# Designing a minibinder for a Micromonospora nuclear transport factor 2 family protein

The target, a nuclear transport factor 2 family protein from Micromonospora: MIDQSTVTAWVRRYERAWRTSGTDQLDGLFTADATYRMTPFEQPSHGLDALRVRWDAERAGPDEEFTMDFDVVAVDDPRAVVRLEVRYGPPDPQHFRDLWILDFAPDGRCRAFEEWPFRSERPTPHQAP

The starting minibinder: MTEEERELYAKAADAVNRYFDGAFELKRYARDDDGDEKYLEVVDRNGEEWYLPIRPEDRRRRR

Backbone model:
């Protein structure tokens, strides 16, 4: 059963895992067949192997400075919606107003994760240094 | 605007209205000048603009 407190606990475990080197903690957060989108428009990644690659690609490393403040704004078991304020620190500070749409398996692991990352800075065209 | 883009715009409008408690107003579905990068633009109650990027590589900027 999914409720406010179980979703809150899951989000805190996600944050801890994001701050931790490696991807070993993902097994406790996501089902083996989970889908994962870091924007609502992308083709979802499927399965834990793809998710590990994606997390390694998205994180700057265990020393990355950021904060996460969040509210669980809807719970409709097995689904939940979380609203977050995510602020990355130096050297490349960014601020996001995130929406996470989560679908949980009966065992409490996430089976579908969809992020809507409203960022404070306008995306620019691809221009490599 | 394609039918797929209309559907995504409708989902974004629903999410903005439902989960941000009127804090955002959905402004437009946009392309850049070259037509490469698309984003959804919203404006908060203070007049500040926020952007929902289309491409995953534009989700997070790192320098």
């Amino acid at each position: 059963m999914i409720d406010q407190s179980t979703v809150t606990a899951w989000v805190r475990r996600y944050e801890r895992a994001w701050r931790t080197s490696g991807t070993d903690q993902l097994d406790g957060l996501f089902t083996a067949d989970a889908t994962y989108r870091m924007t609502p428009f992308e083709q979802p990644s499927h399965g834990l192997d793809a998710l590990r690659v994606r997390w390694d690609a998205e994180r700057a490393g265990p020393d990355e400075e950021f904060t996460m403040d969040f509210d669980v704004v809807a719970v409709d078991d097995p689904r939940a919606v979380v609203r977050l304020e995510v602020r990355y620190g130096p050297p490349d500070p960014q601020h996001f107003r995130d929406l996470w749409i989560l679908d949980f398996a009966p065992d409490g692991r996430c089976r579908a994760f969809e992020e809507w990352p409203f960022r404070s800075e306008r995306p620019t065209p691809h221009q490599a240094p | 605007m394609t039918e797929e883009e209309r559907e995504l715009y409708a989902k974004a409008a629903d999410a903005v209205n439902r989960y941000f408690d009127g804090a955002f107003e959905l402004k437009r579905y946009a392309r850049d000048d070259d037509g490469d990068e698309k984003y959804l633009e919203v404006v908060d109650r203070n007049g500040e603009e926020w952007y929902l990027p289309i491409r995953p590589e534009d989700r997070r900027r790192r320098r």

All structures and binding effects described here come from a prediction model, not from laboratory measurement.

## The third strand and nearby loops

The starting design is the first baseline, the design a variant has to beat. Leu52, on its third strand, packs against the target's Pro40, Phe41, Trp116, Pro117 and Phe118. What does the swap p.Leu52Trp do here?

Result: Predicted affinity decreases sharply. The variant has no reliable bound pose, possibly because tryptophan's double ring is too large for this enclosed site.

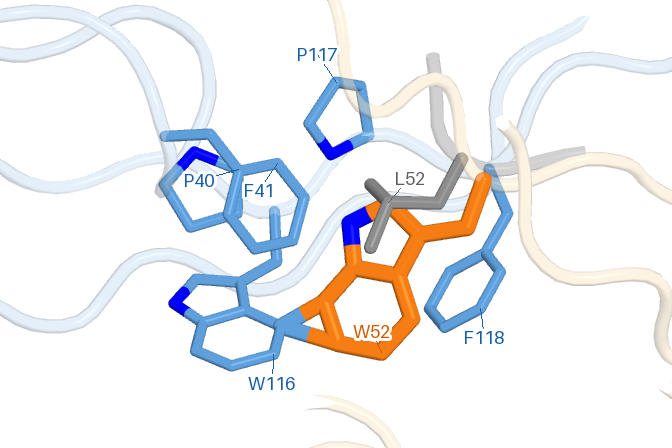
The swap p.Leu52Trp among target Pro40, Phe41 and Trp116 to Phe118, with the old side chain gray, the new one orange and target residues blue. Only one of the repeated predictions is pictured each time, with dashes for its possible hydrogen bonds; the description keeps to bonds found in a majority of the models.

How does p.Leu52Gln fare among the same prolines and aromatic rings?

Result: This swap is also expected to hurt badly, and the pose is again uncertain. Glutamine is close to leucine in size, but its amide probably lacks hydrogen-bond partners here. The two variants suggest a need for both moderate size and nonpolar character.

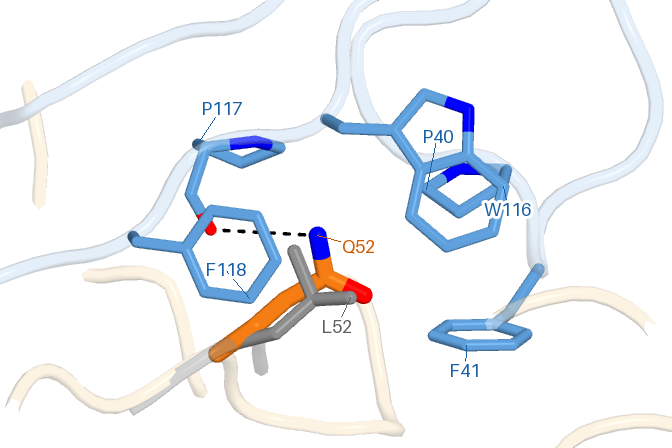
The swap p.Leu52Gln among target Pro40, Phe41 and Trp116 to Phe118.

Binder Asp32 grazes target Pro125, and binder Pro53 rests on target Pro117. Arg61, in the binder's tail, makes a backbone hydrogen bond to target Gln94 and a salt bridge with Glu121. What follows from combining p.Asp32Tyr, p.Pro53Phe and p.Arg61His?

Result: Predicted affinity decreases. On the target, Tyr32 now reaches Pro123 to Pro125, Phe53 moves to Arg119 and Pro123, and His61 meets Asp92. The lost salt bridge may matter, but no swap is isolated.

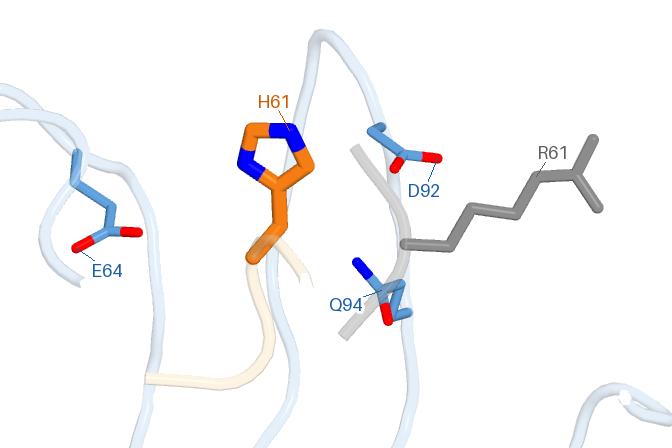
The swap p.Arg61His near target Glu64, Asp92 and Gln94, with the old binder overlaid on the new pose.

## The helix and the tail

Ala15, on the binder's helix, makes only glancing contact with target Leu99. What happens with p.Ala15Val?

Result: The swap is expected to help, and Val15 joins the baseline. It packs against target Trp116, so its extra methyl groups probably fill spare nonpolar space. Binder Arg59 also gains a hydrogen bond to the backbone of target Met38, while binder Leu40 and Leu52 ease away from Phe41.

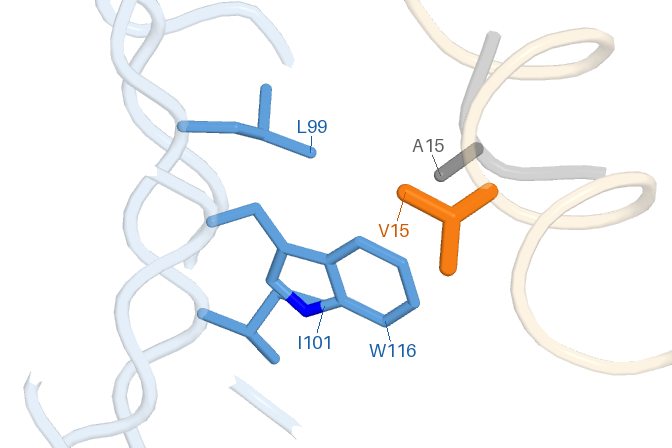
The swap p.Ala15Val beside target Leu99, Ile101 and Trp116.

Besides that hydrogen bond, binder Arg59 packs against the target's Met38, Thr39 and Pro117 and forms salt bridges with its Glu58 and Glu115. How does p.Arg59Glu compare?

Result: Predicted affinity falls. Glu59 merely brushes target Glu58. The likely reason is that a negative side chain cannot pair with the two glutamates and is repelled instead.

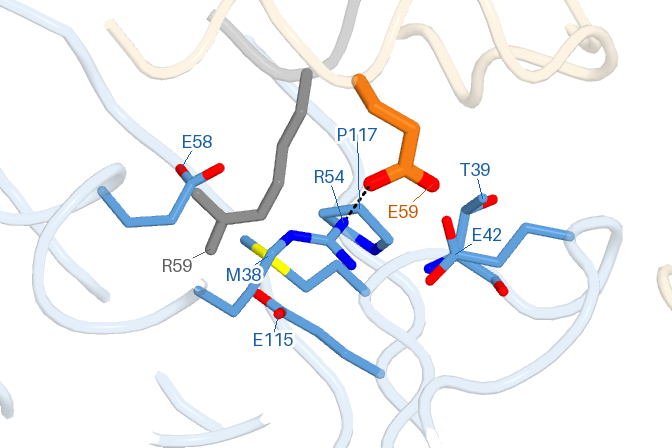
The swap p.Arg59Glu near target Met38, Glu58, Glu115 and Pro117.

Nearby, binder Glu57 hardly touches target His126. What about the opposite charge reversal, p.Glu57Arg?

Result: It is expected to hurt. Arg57 finds no lasting partner, and binder Pro53, Pro56 and Asp58 each lose a contact. The effect may be indirect, through a shift of the tail.

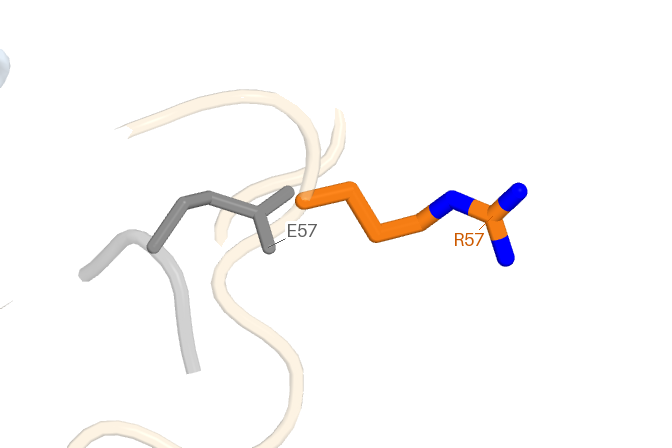
The swap p.Glu57Arg, with the old binder overlaid on the new pose and no target residue close enough to draw.

On the helix, Ala12 packs against target Trp116, while Tyr19 lies on target Val81 and Leu99 and makes a backbone hydrogen bond to Arg83. Binder Arg59 still bridges the two glutamates. What do p.Ala12Gly, p.Tyr19Val and p.Arg59Lys do together?

Result: Predicted affinity decreases. Gly12 nearly loses target Trp116, Val19 no longer reaches Val81, and Lys59 keeps the bridge to Glu115 but not to Glu58. Each smaller side chain gives something up, so any could contribute.

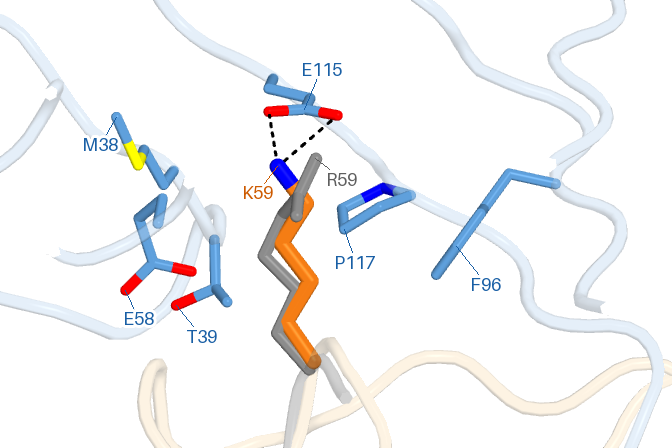
The swap p.Arg59Lys near target Met38, Glu58, Phe96, Glu115 and Pro117.

Arg62, near the tip of the binder's tail, only skims target Glu58. Does p.Arg62Pro make a difference?

Result: Predicted affinity is about the same, and the baseline keeps Arg62. Pro62 lightly brushes target Asp92, Gln94, Arg119 and Glu121. Neither residue engages firmly, which probably explains the tolerance.

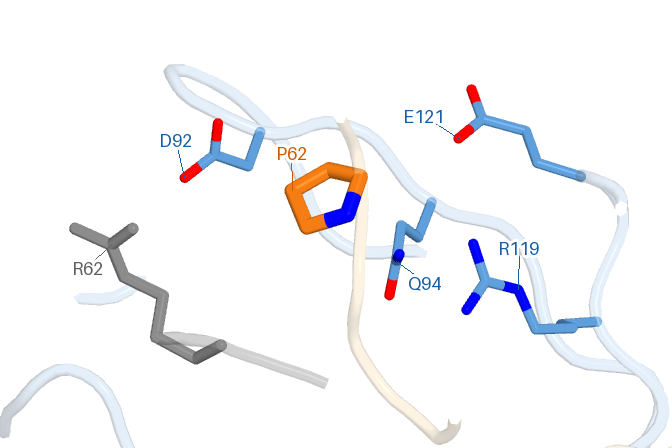
The swap p.Arg62Pro near target Asp92, Gln94, Arg119 and Glu121, with the old binder overlaid on the new pose.

## The sheet and its flanking loops

Binder Phe20, just past the helix, packs against target Leu99 and Phe118. Binder Asp34 has no stable contact, while Asp58 makes a backbone hydrogen bond to target Arg119 and touches Pro123. Where do p.Phe20Arg, p.Asp34Glu and p.Asp58Val lead?

Result: The combination is expected to hurt greatly. Arg20 forms a salt bridge with target Glu85 but leaves Phe118 and sits close to the like charges of Arg83 and Arg97. Val58 only grazes target Arg119, and Glu34 stays unengaged. Charge repulsion and the lost hydrogen bond are both plausible causes.

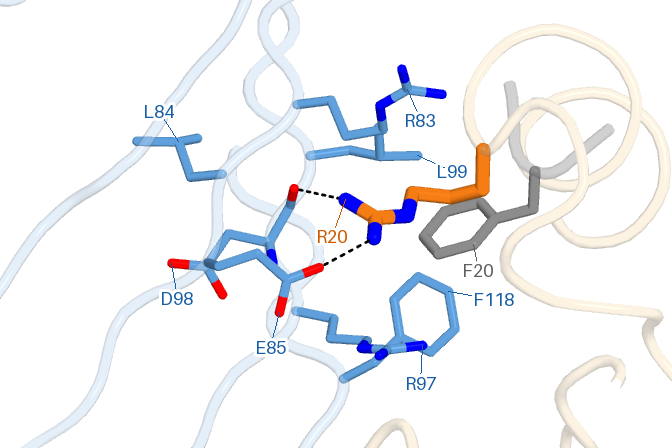
The swap p.Phe20Arg among target Arg83, Glu85, Arg97, Leu99 and Phe118.

Val42, on the binder's second strand, packs against target Phe118. What is the effect of p.Val42Glu?

Result: Predicted affinity decreases steeply, although Glu42 still touches that ring. The contacts alone do not explain the drop, but partly burying a carboxylate against a nonpolar surface would cost it favorable interactions with water.

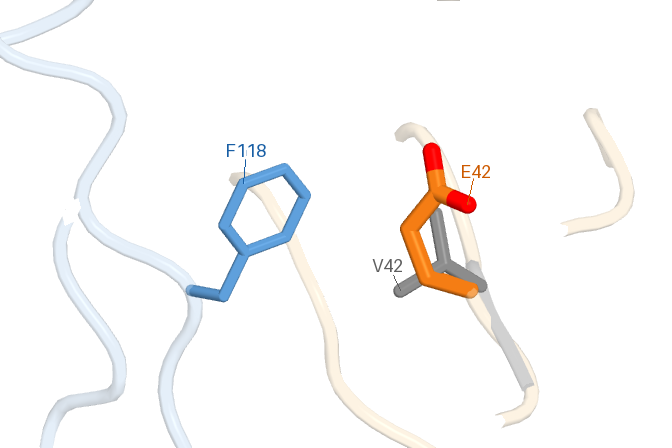
The swap p.Val42Glu beside target Phe118.

On the same strand, Leu40 grazes target Phe41 and Asp44 forms a salt bridge with target Arg97. Binder Pro53 rests on target Pro117 and Arg119. How does a variant with p.Leu40Ile, p.Asp44Met and p.Pro53Phe do?

Result: A large decrease in affinity is predicted. Ile40 has no stable contact, and Met44 touches target Arg97 without pairing with its charge. Phe53 gains a backbone hydrogen bond to target Pro117, while binder Asp58 loses its bond to Arg119. Both variants containing Phe53 fare worse, though neither tests it alone.

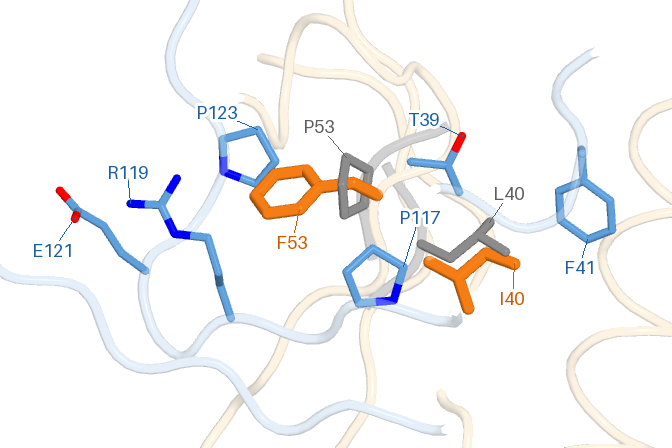
The swaps p.Pro53Phe and p.Leu40Ile near target Phe41, Pro117, Arg119 and Pro123.

In the baseline, binder Arg60 makes a backbone hydrogen bond to target Gln94. What does p.Arg60Tyr bring?

Result: The swap is expected to hurt. Tyr60 packs against and hydrogen-bonds to target Arg119, but the Gln94 bond disappears and binder Pro53 loses Pro117 and Arg119. The new contact seems to displace more useful ones.

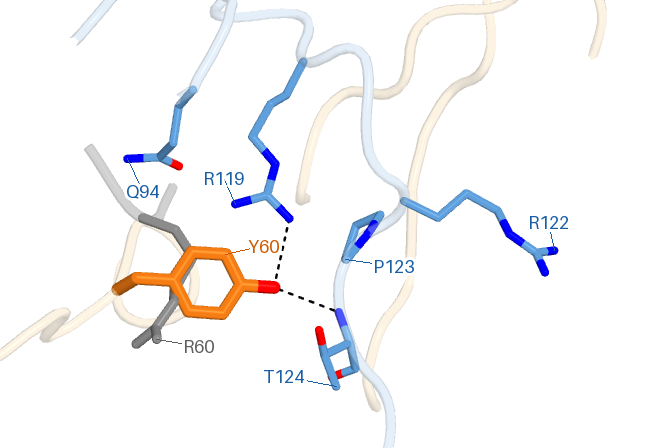
The swap p.Arg60Tyr near target Gln94, Arg119, Arg122 and Pro123.

Tyr51, on the binder's third strand, pairs backbone to backbone with target Arg119 and lies along Ser120 to Pro123. Binder Arg55 touches target His126, and Arg62 skims Glu58. What comes of p.Tyr51Asp, p.Arg55Lys and p.Arg62Tyr?

Result: Predicted affinity goes down. Asp51 keeps the backbone bond but none of the packing, Lys55 grazes target Thr39, and Tyr62 meets target Asp92. Losing the broad ring at position 51 is a likely contributor, though it is not tested separately.

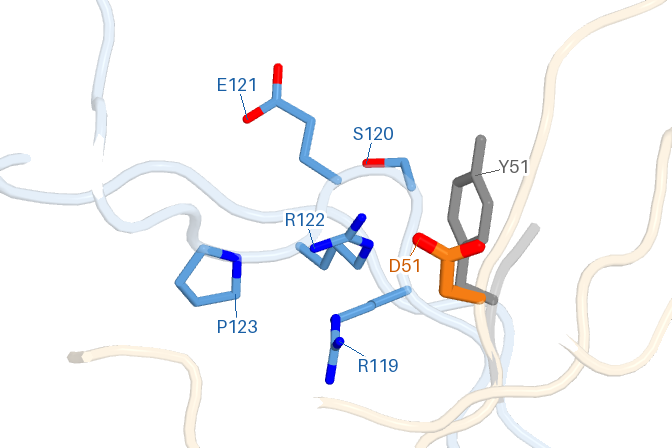
The swap p.Tyr51Asp beside target Arg119 to Pro123.

## The helix and the outlying loops

Binder Phe20 sits on target Leu99 and Phe118, while binder Ala23 and Lys38 have no lasting contacts. What happens with p.Phe20Met, p.Ala23Leu and p.Lys38Asp?

Result: Predicted affinity increases, and all three swaps enter the baseline. Met20 keeps both partners and, like Leu23, packs against target Arg83. Asp38 stays unengaged, while binder Glu49 gains a salt bridge with target Arg122. Extra nonpolar packing along Arg83 may help, but the credit cannot be divided.

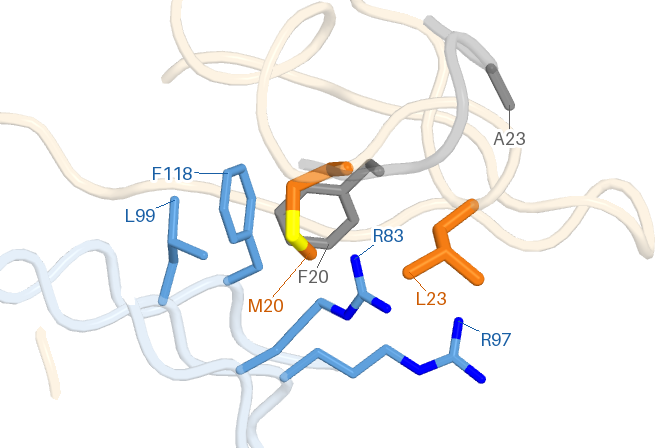
The swaps p.Phe20Met and p.Ala23Leu near target Arg83, Arg97, Leu99 and Phe118.

Binder Met20 now touches target Arg83, Leu99 and Phe118, and binder Glu57 has no steady partner. Arg61 hydrogen-bonds to target Pro93 and Gln94 and forms a salt bridge with Glu121. How do p.Met20Ile, p.Glu57Asp and p.Arg61Ser fare?

Result: They are expected to hurt severely, and no trustworthy pose emerges. Branched isoleucine may fit poorly, and serine cannot form the salt bridge, but both explanations are conjecture.

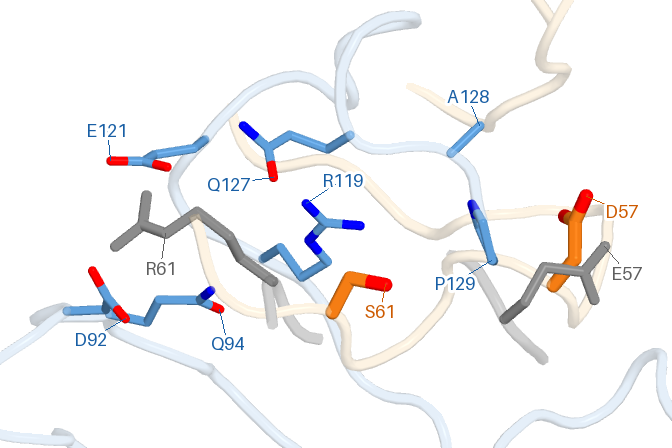
The swaps p.Arg61Ser and p.Glu57Asp near target Asp92, Gln94, Arg119, Glu121 and Gln127 to Pro129.

Ala12, a helical turn from the binder's Val15, packs against target Trp116. What does p.Ala12Val do?

Result: Predicted affinity decreases. Val12 touches target Phe41 as well as Trp116, but binder Glu49 loses its salt bridge and Pro53 loses target Arg119. Alanine already reaches the ring, so added bulk may nudge the binder out of place.

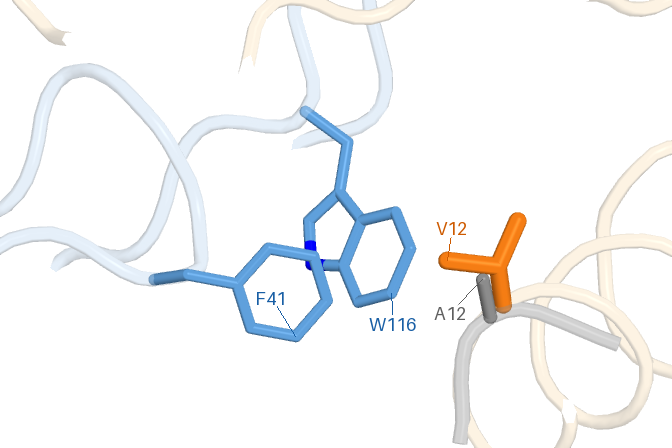
The swap p.Ala12Val beside target Phe41 and Trp116.

Binder Glu37, Leu40 and Arg55 only brush the target's Arg122, Phe41 and Thr39, respectively. What is the outcome of p.Glu37Val, p.Leu40Val and p.Arg55Tyr?

Result: Predicted affinity decreases markedly. Neither valine holds a contact, Tyr55 packs against target His126, and binder Arg28 comes near the like charge of target Arg122. These modest changes do not readily explain so large a drop.

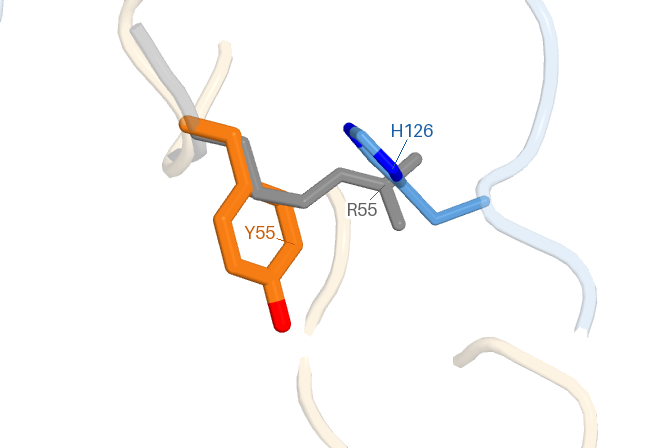
The swap p.Arg55Tyr beside target His126.

## What this target wants

The best design carries p.Ala15Val, p.Phe20Met, p.Ala23Leu and p.Lys38Asp. Its modelled interface is confident, and its predicted affinity is far above that of the start.

Its sequence: MTEEERELYAKAADVVNRYMDGLFELKRYARDDDGDEDYLEVVDRNGEEWYLPIRPEDRRRRR

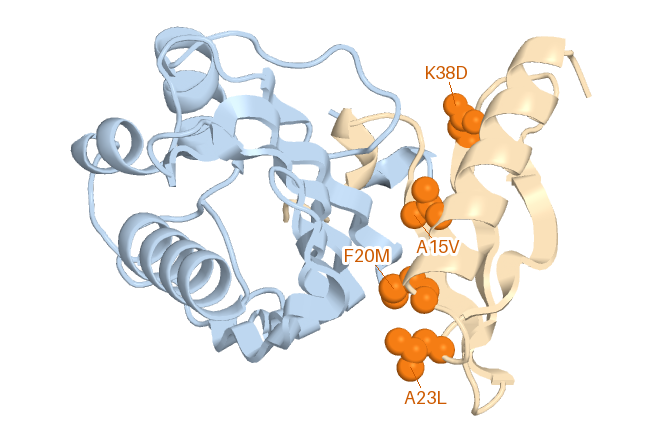
The final complex, with the target pale blue, the binder pale orange and side chains that differ from the start as orange spheres.

The predictions favor well-fitted nonpolar side chains over the target's Phe41, Trp116 and Phe118: leucine at binder position 52, valine at 42 and 15, and a small alanine at 12. Methionine at 20 and leucine at 23 cover target Arg83, though they are supported only jointly with Asp38. The binder's Trp50 and Tyr51 provide broad aromatic packing, with Tyr51 also pairing with the backbone of target Arg119.

Around this core, the models favor complementary charges. The clearest case is binder Arg59 between target Glu58 and Glu115. Less directly supported are binder Asp44 with target Arg97, Glu49 with Arg122, and Arg61 with Glu121.

The predictions argue against bulky or polar residues at binder position 52, negative charge at 42 or 59, extra bulk at 12, and probably positive charge at 20. They also favor keeping Glu57 and Arg60 in the tail, where a swap can cost neighboring residues their contacts.